Edits to an antibody Fv against PqqD

The target was coenzyme PQQ synthesis protein D (PqqD) from Shimia.

Target sequence (residues unprefixed): MKNVGYQNASLCWQAARECSVETNSKGAILTERACGTRHYLNATAAIVYLLCDKCHSTEDIAGFIAEQFSLENLPIDDVQGALDQLQAKGLIQRG

Starting Fv (heavy chain H: and light chain L:, each numbered sequentially): VH: QVQLKESGPGLVAPSQSLSITCTVSGFSHTSYADHWVRQPPGKGLEWLGVIFTKGLTFYNSALMSRVSISKDNSKSQVFLKMKSLQTDDTAMYYCARDELPPRGGRANFEYWGQGTSVTVSS VL: QAVVTQESALTTSPGETVTLTCRSSTGAVTTIHYANWVQEKPDHLFTGLIGGTSKRFPGVPARFSGSLIGDKAALTITGAQTEDEAIYFCALLYNGQWVFGGGTKLTVL

Backbone model:
Amino acid sequence: MKNVGYQNASLCWQAARECSVETNSKGAILTERACGTRHYLNATAAIVYLLCDKCHSTEDIAGFIAEQFSLENLPIDDVQGALDQLQAKGLIQRG
Amino acid sequence: QVQLKESGPGLVAPSQSLSITCTVSGFSHTSYADHWVRQPPGKGLEWLGVIFTKGLTFYNSALMSRVSISKDNSKSQVFLKMKSLQTDDTAMYYCARDELPPRGGRANFEYWGQGTSVTVSS
Amino acid sequence: QAVVTQESALTTSPGETVTLTCRSSTGAVTTIHYANWVQEKPDHLFTGLIGGTSKRFPGVPARFSGSLIGDKAALTITGAQTEDEAIYFCALLYNGQWVFGGGTKLTVL
Repeated sequence: MKNVGYQNASLCWQAARECSVETNSKGAILTERACGTRHYLNATAAIVYLLCDKCHSTEDIAGFIAEQFSLENLPIDDVQGALDQLQAKGLIQRG
Repeated sequence: QVQLKESGPGLVAPSQSLSITCTVSGFSHTSYADHWVRQPPGKGLEWLGVIFTKGLTFYNSALMSRVSISKDNSKSQVFLKMKSLQTDDTAMYYCARDELPPRGGRANFEYWGQGTSVTVSS
Repeated sequence: QAVVTQESALTTSPGETVTLTCRSSTGAVTTIHYANWVQEKPDHLFTGLIGGTSKRFPGVPARFSGSLIGDKAALTITGAQTEDEAIYFCALLYNGQWVFGGGTKLTVL
């Protein structure tokens, strides 16, 4: 099923702007290439941002995090909160 | 037919740093994950870490202070850096790739490189 | 740290069915551990066989299958062939950490 295409591309998240990314254990610093504006992301927001690759919906991001950190429940609310903040900053958009 | 090839220094002195490059070819995908794995002489496999397409990384917790994984998507290259090498870091070092489905977040060990030998010795 | 245990060696004959197992020190292996099976042939030739417990990768012969049997992940070779003589590693995922078993040397006589 390699690259069969996206499911519901309008439900997937992607970067809205070109940014360079500098990560560390506490999160990430994004620098917009067009204007040099910096954004400081905590660890959760950094992971969420880096999964906005045109292939992940909100539920897909929550599922990834649940698997990665062995969570019993999908962290939908935390993920949606991070997406809302990233979107409000104009860093991500729906497909 | 995805192909991976590791390239490294061969011999490294103790306390120095290691840099290995994995070059990946034979694909045209936008979503994948690349692992680094090593095998010390006469021993089993030890996972070092993984990097996803947009630079998200996870590391073996026992080694994370010394290991860094990065990539250059324009050159189809993945990099492993390890610092403060000691003789017990002597191993074959491999990269392995999983070509993720559109919604995949679980990185399997589907394709492997041939490995590169690294010896840490005075 | 979790320990993943495999048989150190198994012997089979061409045409026989053989099952290799993968045990976790933390308890039963389930689908959340996303078991992978990897084959090593001489001169460090590694090939992925199975991921996500039971998904055979493209190009892997149909005689290889992955499953959960009791509390273990299992790799079954139905109708073993002489070229299946190799070392087989399993890997299990624990809270974002991959742990490999010690490998099973399969001899096909």

All structures and changes in binding described here were computed, not observed experimentally.

1. The edits L:P58->L and L:G96->D replaced a CDR-L2 proline with no lasting target contact and a CDR-L3 glycine that shared a backbone hydrogen bond with Q68. Predicted affinity decreased sharply, and the complex could not be modelled reliably. An aspartate may be unwelcome near the acidic E67, although neither edit was tested alone.

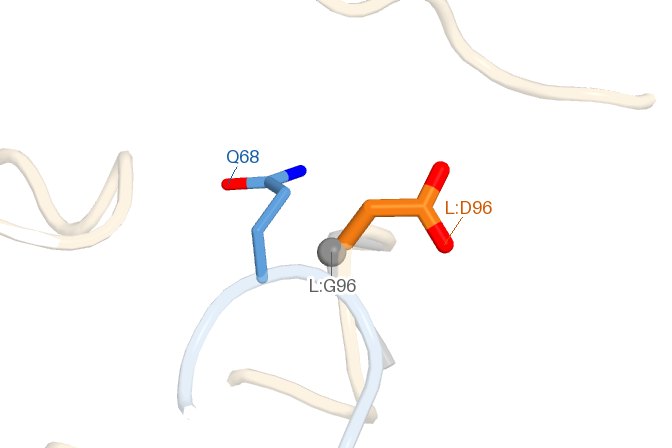
L:G96->D near Q68, overlaid on the parent's pose, with the old side chain gray, the new one orange and target residues blue. These views use one predicted model apiece and draw its polar contacts as dashes; the text counts only contacts that most of the models share.

2. H:A33->G in CDR-H1 and H:D98->E in CDR-H3 altered residues that made no stable contact with PqqD. Predicted binding was greatly improved, and this variant became the parent. Neither new residue engaged the target, but the pose shifted: H:Y32 gained a hydrogen bond to H56 and lay against H56 and F64, while H:R103 lost its salt bridge to D60. The pair probably acted indirectly, by reshaping the loops.

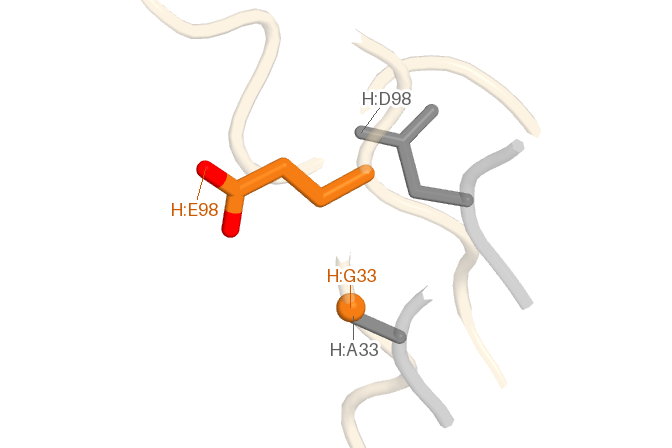
H:D98->E and H:A33->G, with no target residue near enough to draw.

3. H:F58->Y added a hydroxyl to a CDR-H2 ring resting against F64, Q68 and F69, while L:G96->A changed the glycine bonded to Q68. The modelled interaction got much weaker. The alanine preserved the backbone bond, but the tyrosine retained only F69, suggesting that the hydroxyl fitted poorly in this largely nonpolar patch.

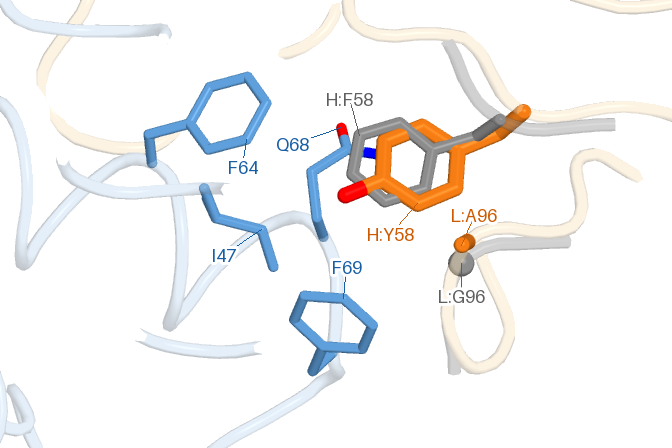
H:F58->Y and L:G96->A with I47, F64, Q68 and F69.

4. Within CDR-H2, H:F52->W enlarged a ring touching F64, and H:L56->V shortened a leucine nestled among I47, L50, L51 and F64. Predicted affinity decreased steeply. In a shifted pose, the tryptophan reached L50 as well as F64, but the valine exchanged its hydrophobic partners for T23, and H:Y32 lost H56 and F64. Either size change could have unseated the loop.

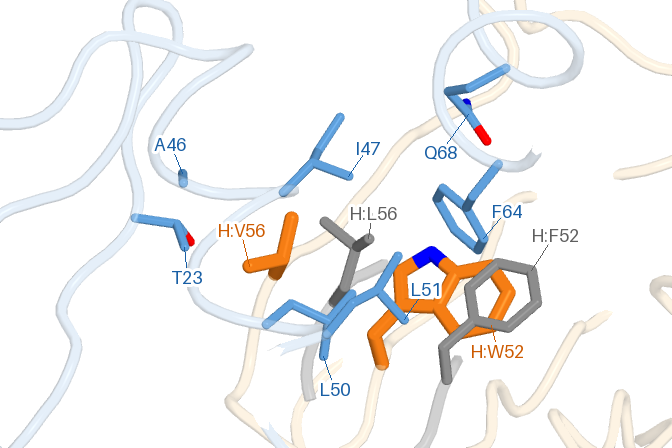
H:L56->V and H:F52->W with T23, I47, L50, L51 and F64.

5. H:Y32->L replaced the tyrosine that hydrogen-bonded to H56 and leaned on H56 and F64; L:L93->A trimmed a CDR-L3 leucine touching E67. Predicted binding was reduced. The new leucine still met H56 but lost the hydrogen bond and F64, and the alanine no longer reached the target. Both losses may have contributed.

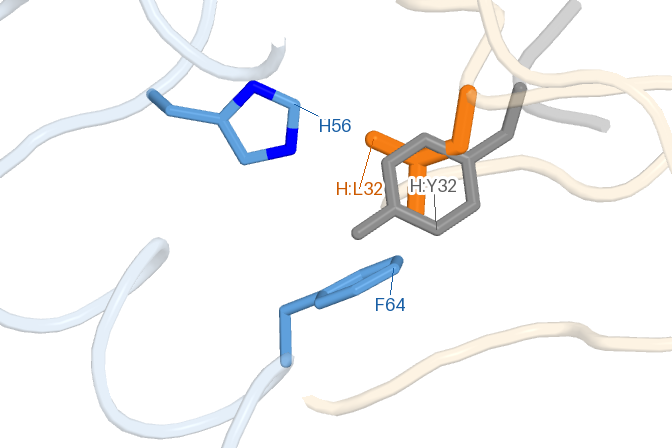
H:Y32->L with H56 and F64.

6. H:F58->L removed the ring contacting F64, Q68 and F69, and H:L100->Y enlarged a CDR-H3 residue beside V4. The modelled interaction became far weaker, with no dependable placement of the Fv. Either a lost aromatic contact or crowding by the tyrosine could have been responsible.

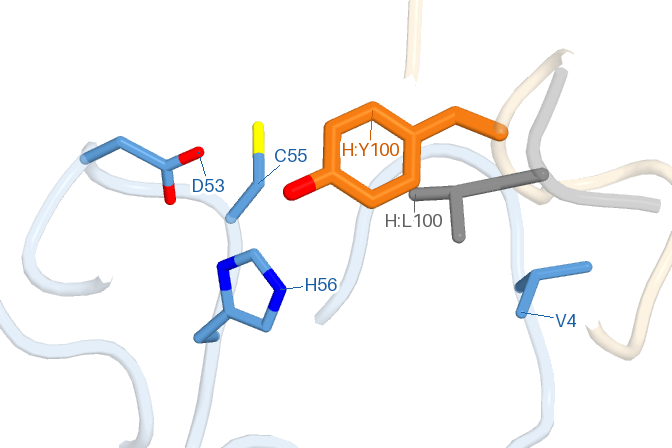
H:L100->Y, overlaid on the parent's pose, with V4, D53, C55 and H56.

7. H:L56->I moved the branch point of the side chain lying among I47, L50, L51 and F64. Predicted affinity decreased. The isoleucine kept the other partners but lost I47, and H:Y32 no longer rested on H56. Since size and hydrophobicity were conserved, the patch seemed to prefer leucine's shape.

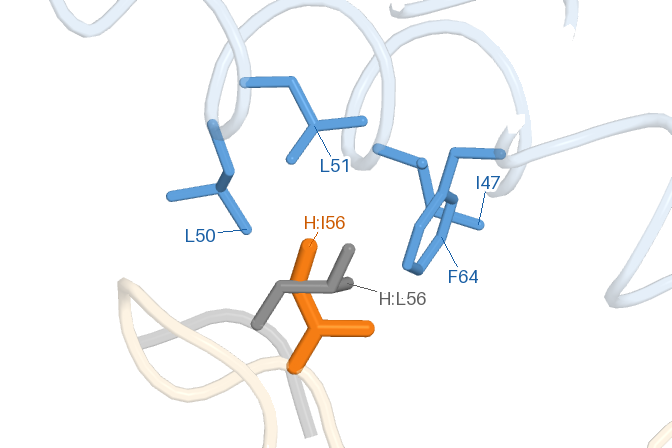
H:L56->I with I47, L50, L51 and F64.

8. H:F58->N put a small amide in place of the ring against F64, Q68 and F69. Alongside it, L:N95->Q lengthened a CDR-L3 residue joined to S70 by a backbone hydrogen bond. Predicted binding was severely reduced, and no trustworthy pose emerged. Lost nonpolar surface was a plausible cause, leaving the glutamine's effect unknown.

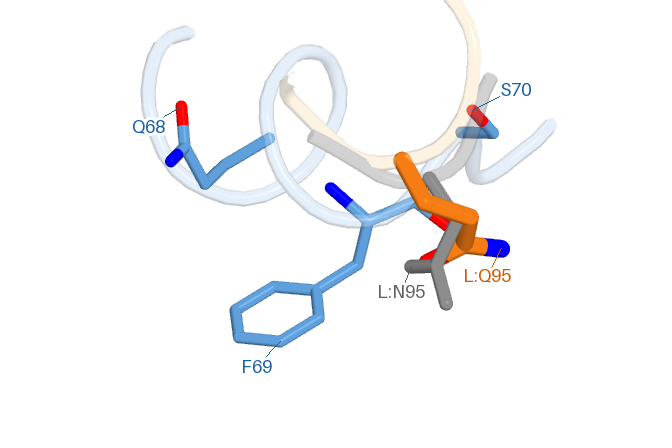
L:N95->Q with Q68, F69 and S70.

9. The same H:F58->N edit was paired with H:N108->V, at a CDR-H3 asparagine that hydrogen-bonded to E67. Predicted affinity again decreased greatly, and the binding mode was uncertain. A valine side chain cannot donate that bond, but the missing ring might have been cause enough.

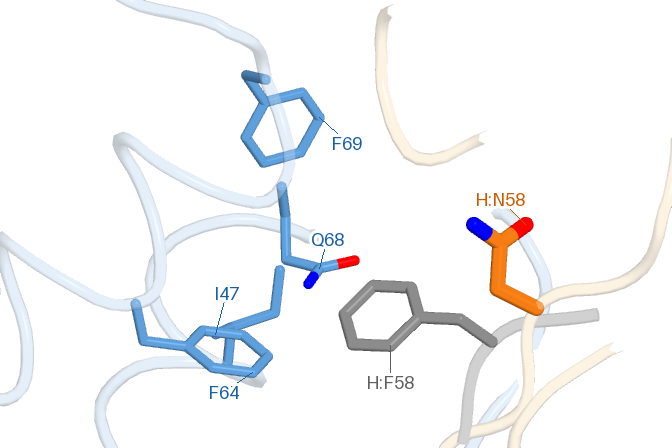
H:F58->N with I47, F64, Q68 and F69.

10. H:F58->L was combined with H:P102->A, which replaced a CDR-H3 proline that only grazed V4. The modelled interaction got much weaker, and the Fv could not be positioned convincingly. Given the proline's marginal contact, suspicion fell mainly on the loss of the phenylalanine.

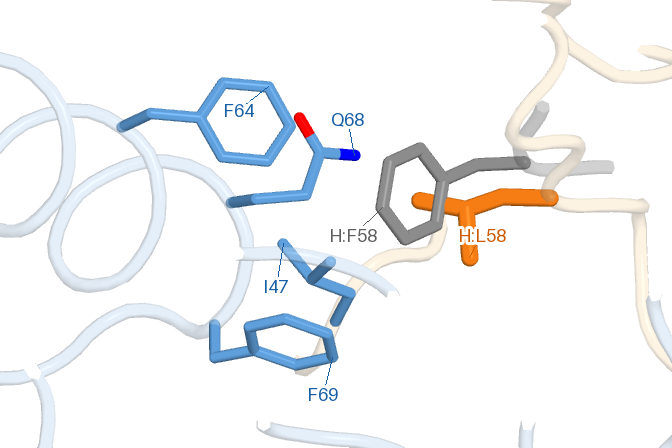
H:F58->L with I47, F64, Q68 and F69.

11. H:F58->T alone exchanged the ring against F64, Q68 and F69 for a short, branched, polar side chain. Predicted binding was greatly reduced, with no reliable complex. This one edit was therefore sufficient, probably because threonine could not cover the target's aromatic surface.

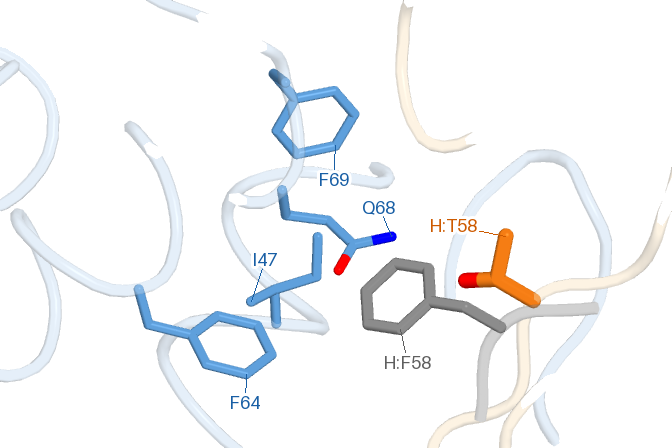
H:F58->T with I47, F64, Q68 and F69.

12. H:F58->T was next accompanied by L:G96->A, at the backbone link to Q68. Predicted affinity decreased heavily, and the pose remained unresolved. The alanine did not rescue the threonine edit, and any cost of its own was masked.

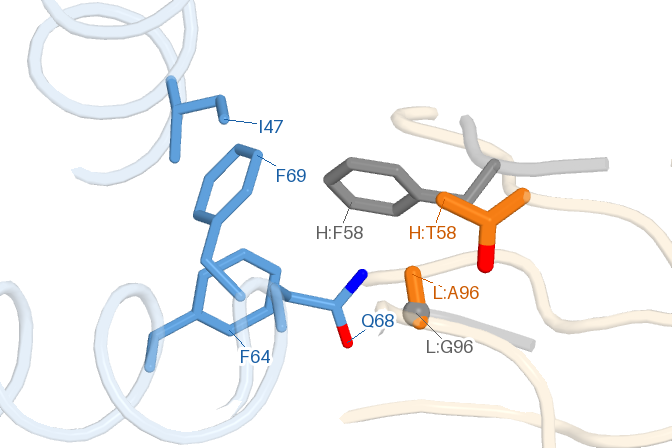
H:F58->T and L:G96->A with I47, F64, Q68 and F69.

13. H:F58->L by itself kept a hydrophobic side chain at the position facing F64, Q68 and F69. The modelled interaction was far weaker and lacked a credible pose. Hydrophobicity alone was apparently insufficient without the flat ring, and this edit could account for the results of variants 6 and 10.

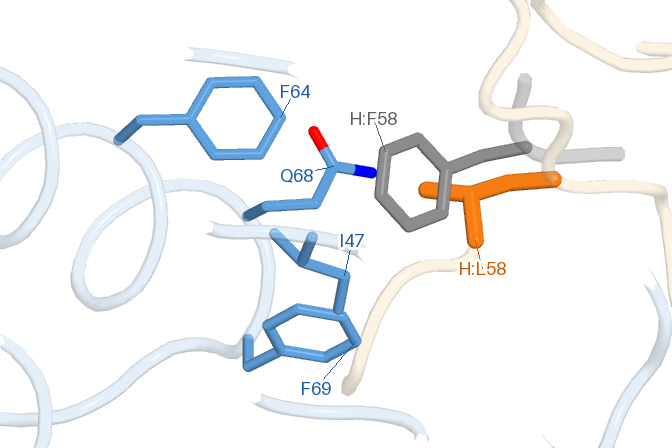
H:F58->L with I47, F64, Q68 and F69.

14. H:F58->Q replaced the same ring with a flexible amide, and L:L93->G removed the side chain touching E67. Predicted binding was strongly reduced. The Fv shifted, the glutamine merely brushing Q68 and the glycine S70, while H:L56 lost I47 and L51. New light-chain contacts with A66, S70 and L71 evidently did not compensate.

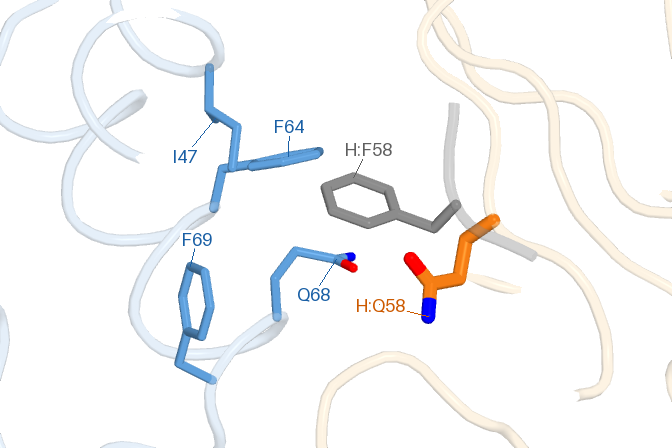
H:F58->Q with I47, F64, Q68 and F69.

15. L:Y34->F in CDR-L1 and L:L93->W in CDR-L3 changed residues that both lay against E67. Predicted binding was essentially unchanged, and the parent was retained. The tryptophan touched and hydrogen-bonded to E67, whereas the phenylalanine lost contact. As the pose moved, H:R103 regained its D60 salt bridge, but H:Y32 and H:L56 left F64, so gains and losses may have cancelled.

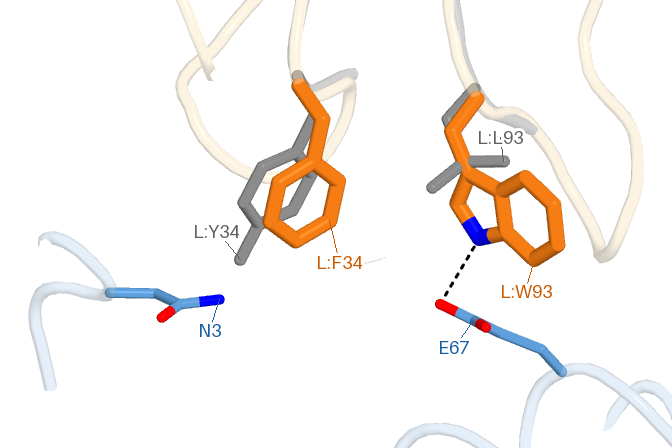
L:L93->W and L:Y34->F with N3 and E67, the parent overlaid on the variant's pose.

16. H:G105->R changed a CDR-H3 glycine with no regular target contact, and L:G96->R changed the glycine bonded to Q68. Predicted affinity increased markedly, making this the new parent. L:R96 kept the backbone bond and also lay against Q68 and F69, while H:R105 formed no lasting contact. The added packing may have helped, as may positive charge near an acidic surface, but the edits were not separated.

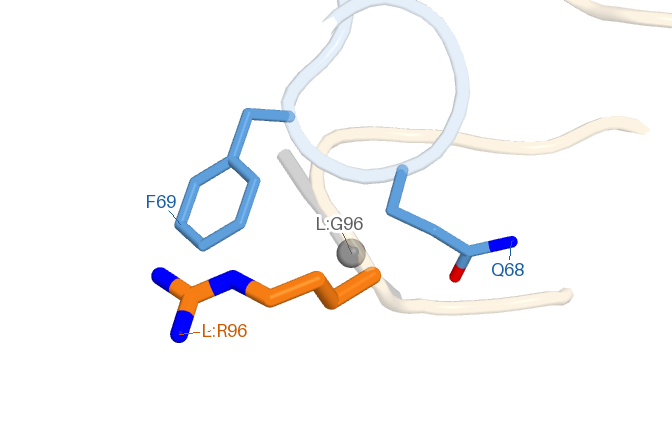
L:G96->R with Q68 and F69.

17. L:F57->N replaced a CDR-L2 phenylalanine that had no sustained contact with PqqD. The modelled interaction got stronger, and the edit was carried forward. The asparagine also stayed clear of the target, but H:P101 settled against C55 and D60, while H:R106 lost F64 and its E67 salt bridge. CDR-H3 may have rearranged, though these contacts did not clearly explain the gain.

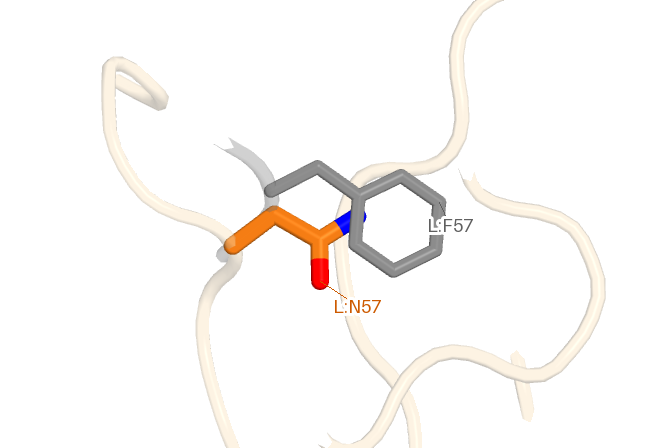
L:F57->N, with no target residue near enough to draw.

18. H:P101->S replaced the CDR-H3 proline now touching C55 and D60. Predicted affinity stayed about level, and the parent was kept. The serine held neither contact, which suggested that they contributed little.

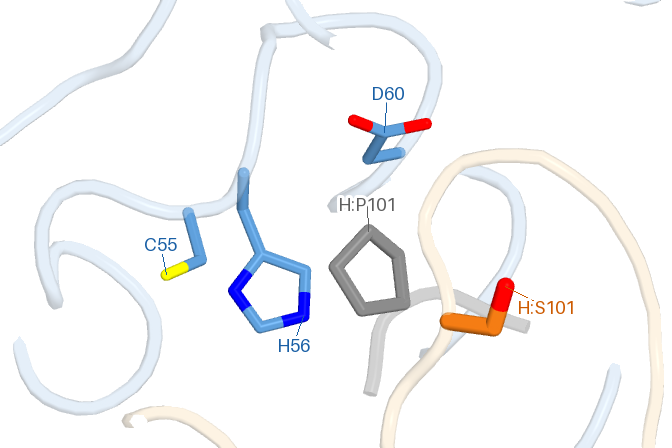
H:P101->S with C55, H56 and D60.

Variant 17 was the best design overall, carrying H:A33->G, H:D98->E, H:G105->R, L:F57->N and L:G96->R. Its interface was modelled with confidence, and its predicted binding was greatly improved over the start.

Final sequence: VH: QVQLKESGPGLVAPSQSLSITCTVSGFSHTSYGDHWVRQPPGKGLEWLGVIFTKGLTFYNSALMSRVSISKDNSKSQVFLKMKSLQTDDTAMYYCAREELPPRGRRANFEYWGQGTSVTVSS VL: QAVVTQESALTTSPGETVTLTCRSSTGAVTTIHYANWVQEKPDHLFTGLIGGTSKRNPGVPARFSGSLIGDKAALTITGAQTEDEAIYFCALLYNRQWVFGGGTKLTVL

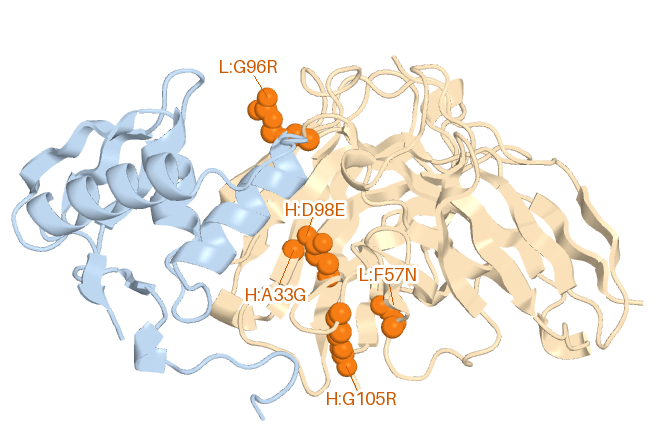
The final complex, with PqqD pale blue, the Fv pale orange and side chains that differ from the start as orange spheres.

The predictions favored a hydrophobic CDR-H2 core: phenylalanine at H:58 against F64 and Q68, leucine at H:56 against I47, L50 and F64, and H:F52 beside F64. Around it, the best model placed hydrogen-bond donors at D53 (H:S31), Q7 (H:R103) and E67 (H:N108), with H:R103 also bridging to D60. CDR-L3 formed backbone bonds with S70 and Q68, and the long side chain of L:R96 covered Q68 and F69. Positions outside direct contact also mattered, since only L:R96 among the retained edits rested against the target. H:P101 appeared replaceable, and the charge of H:E98, close to E67, remained a possible liability.

The predictions argued most firmly against replacing H:F58, as every variant that did so fared far worse, even with tyrosine or leucine. They also disfavored β-branched residues at H:56 and, more tentatively, an acidic side chain at L:96 or smaller side chains at H:32 and L:93.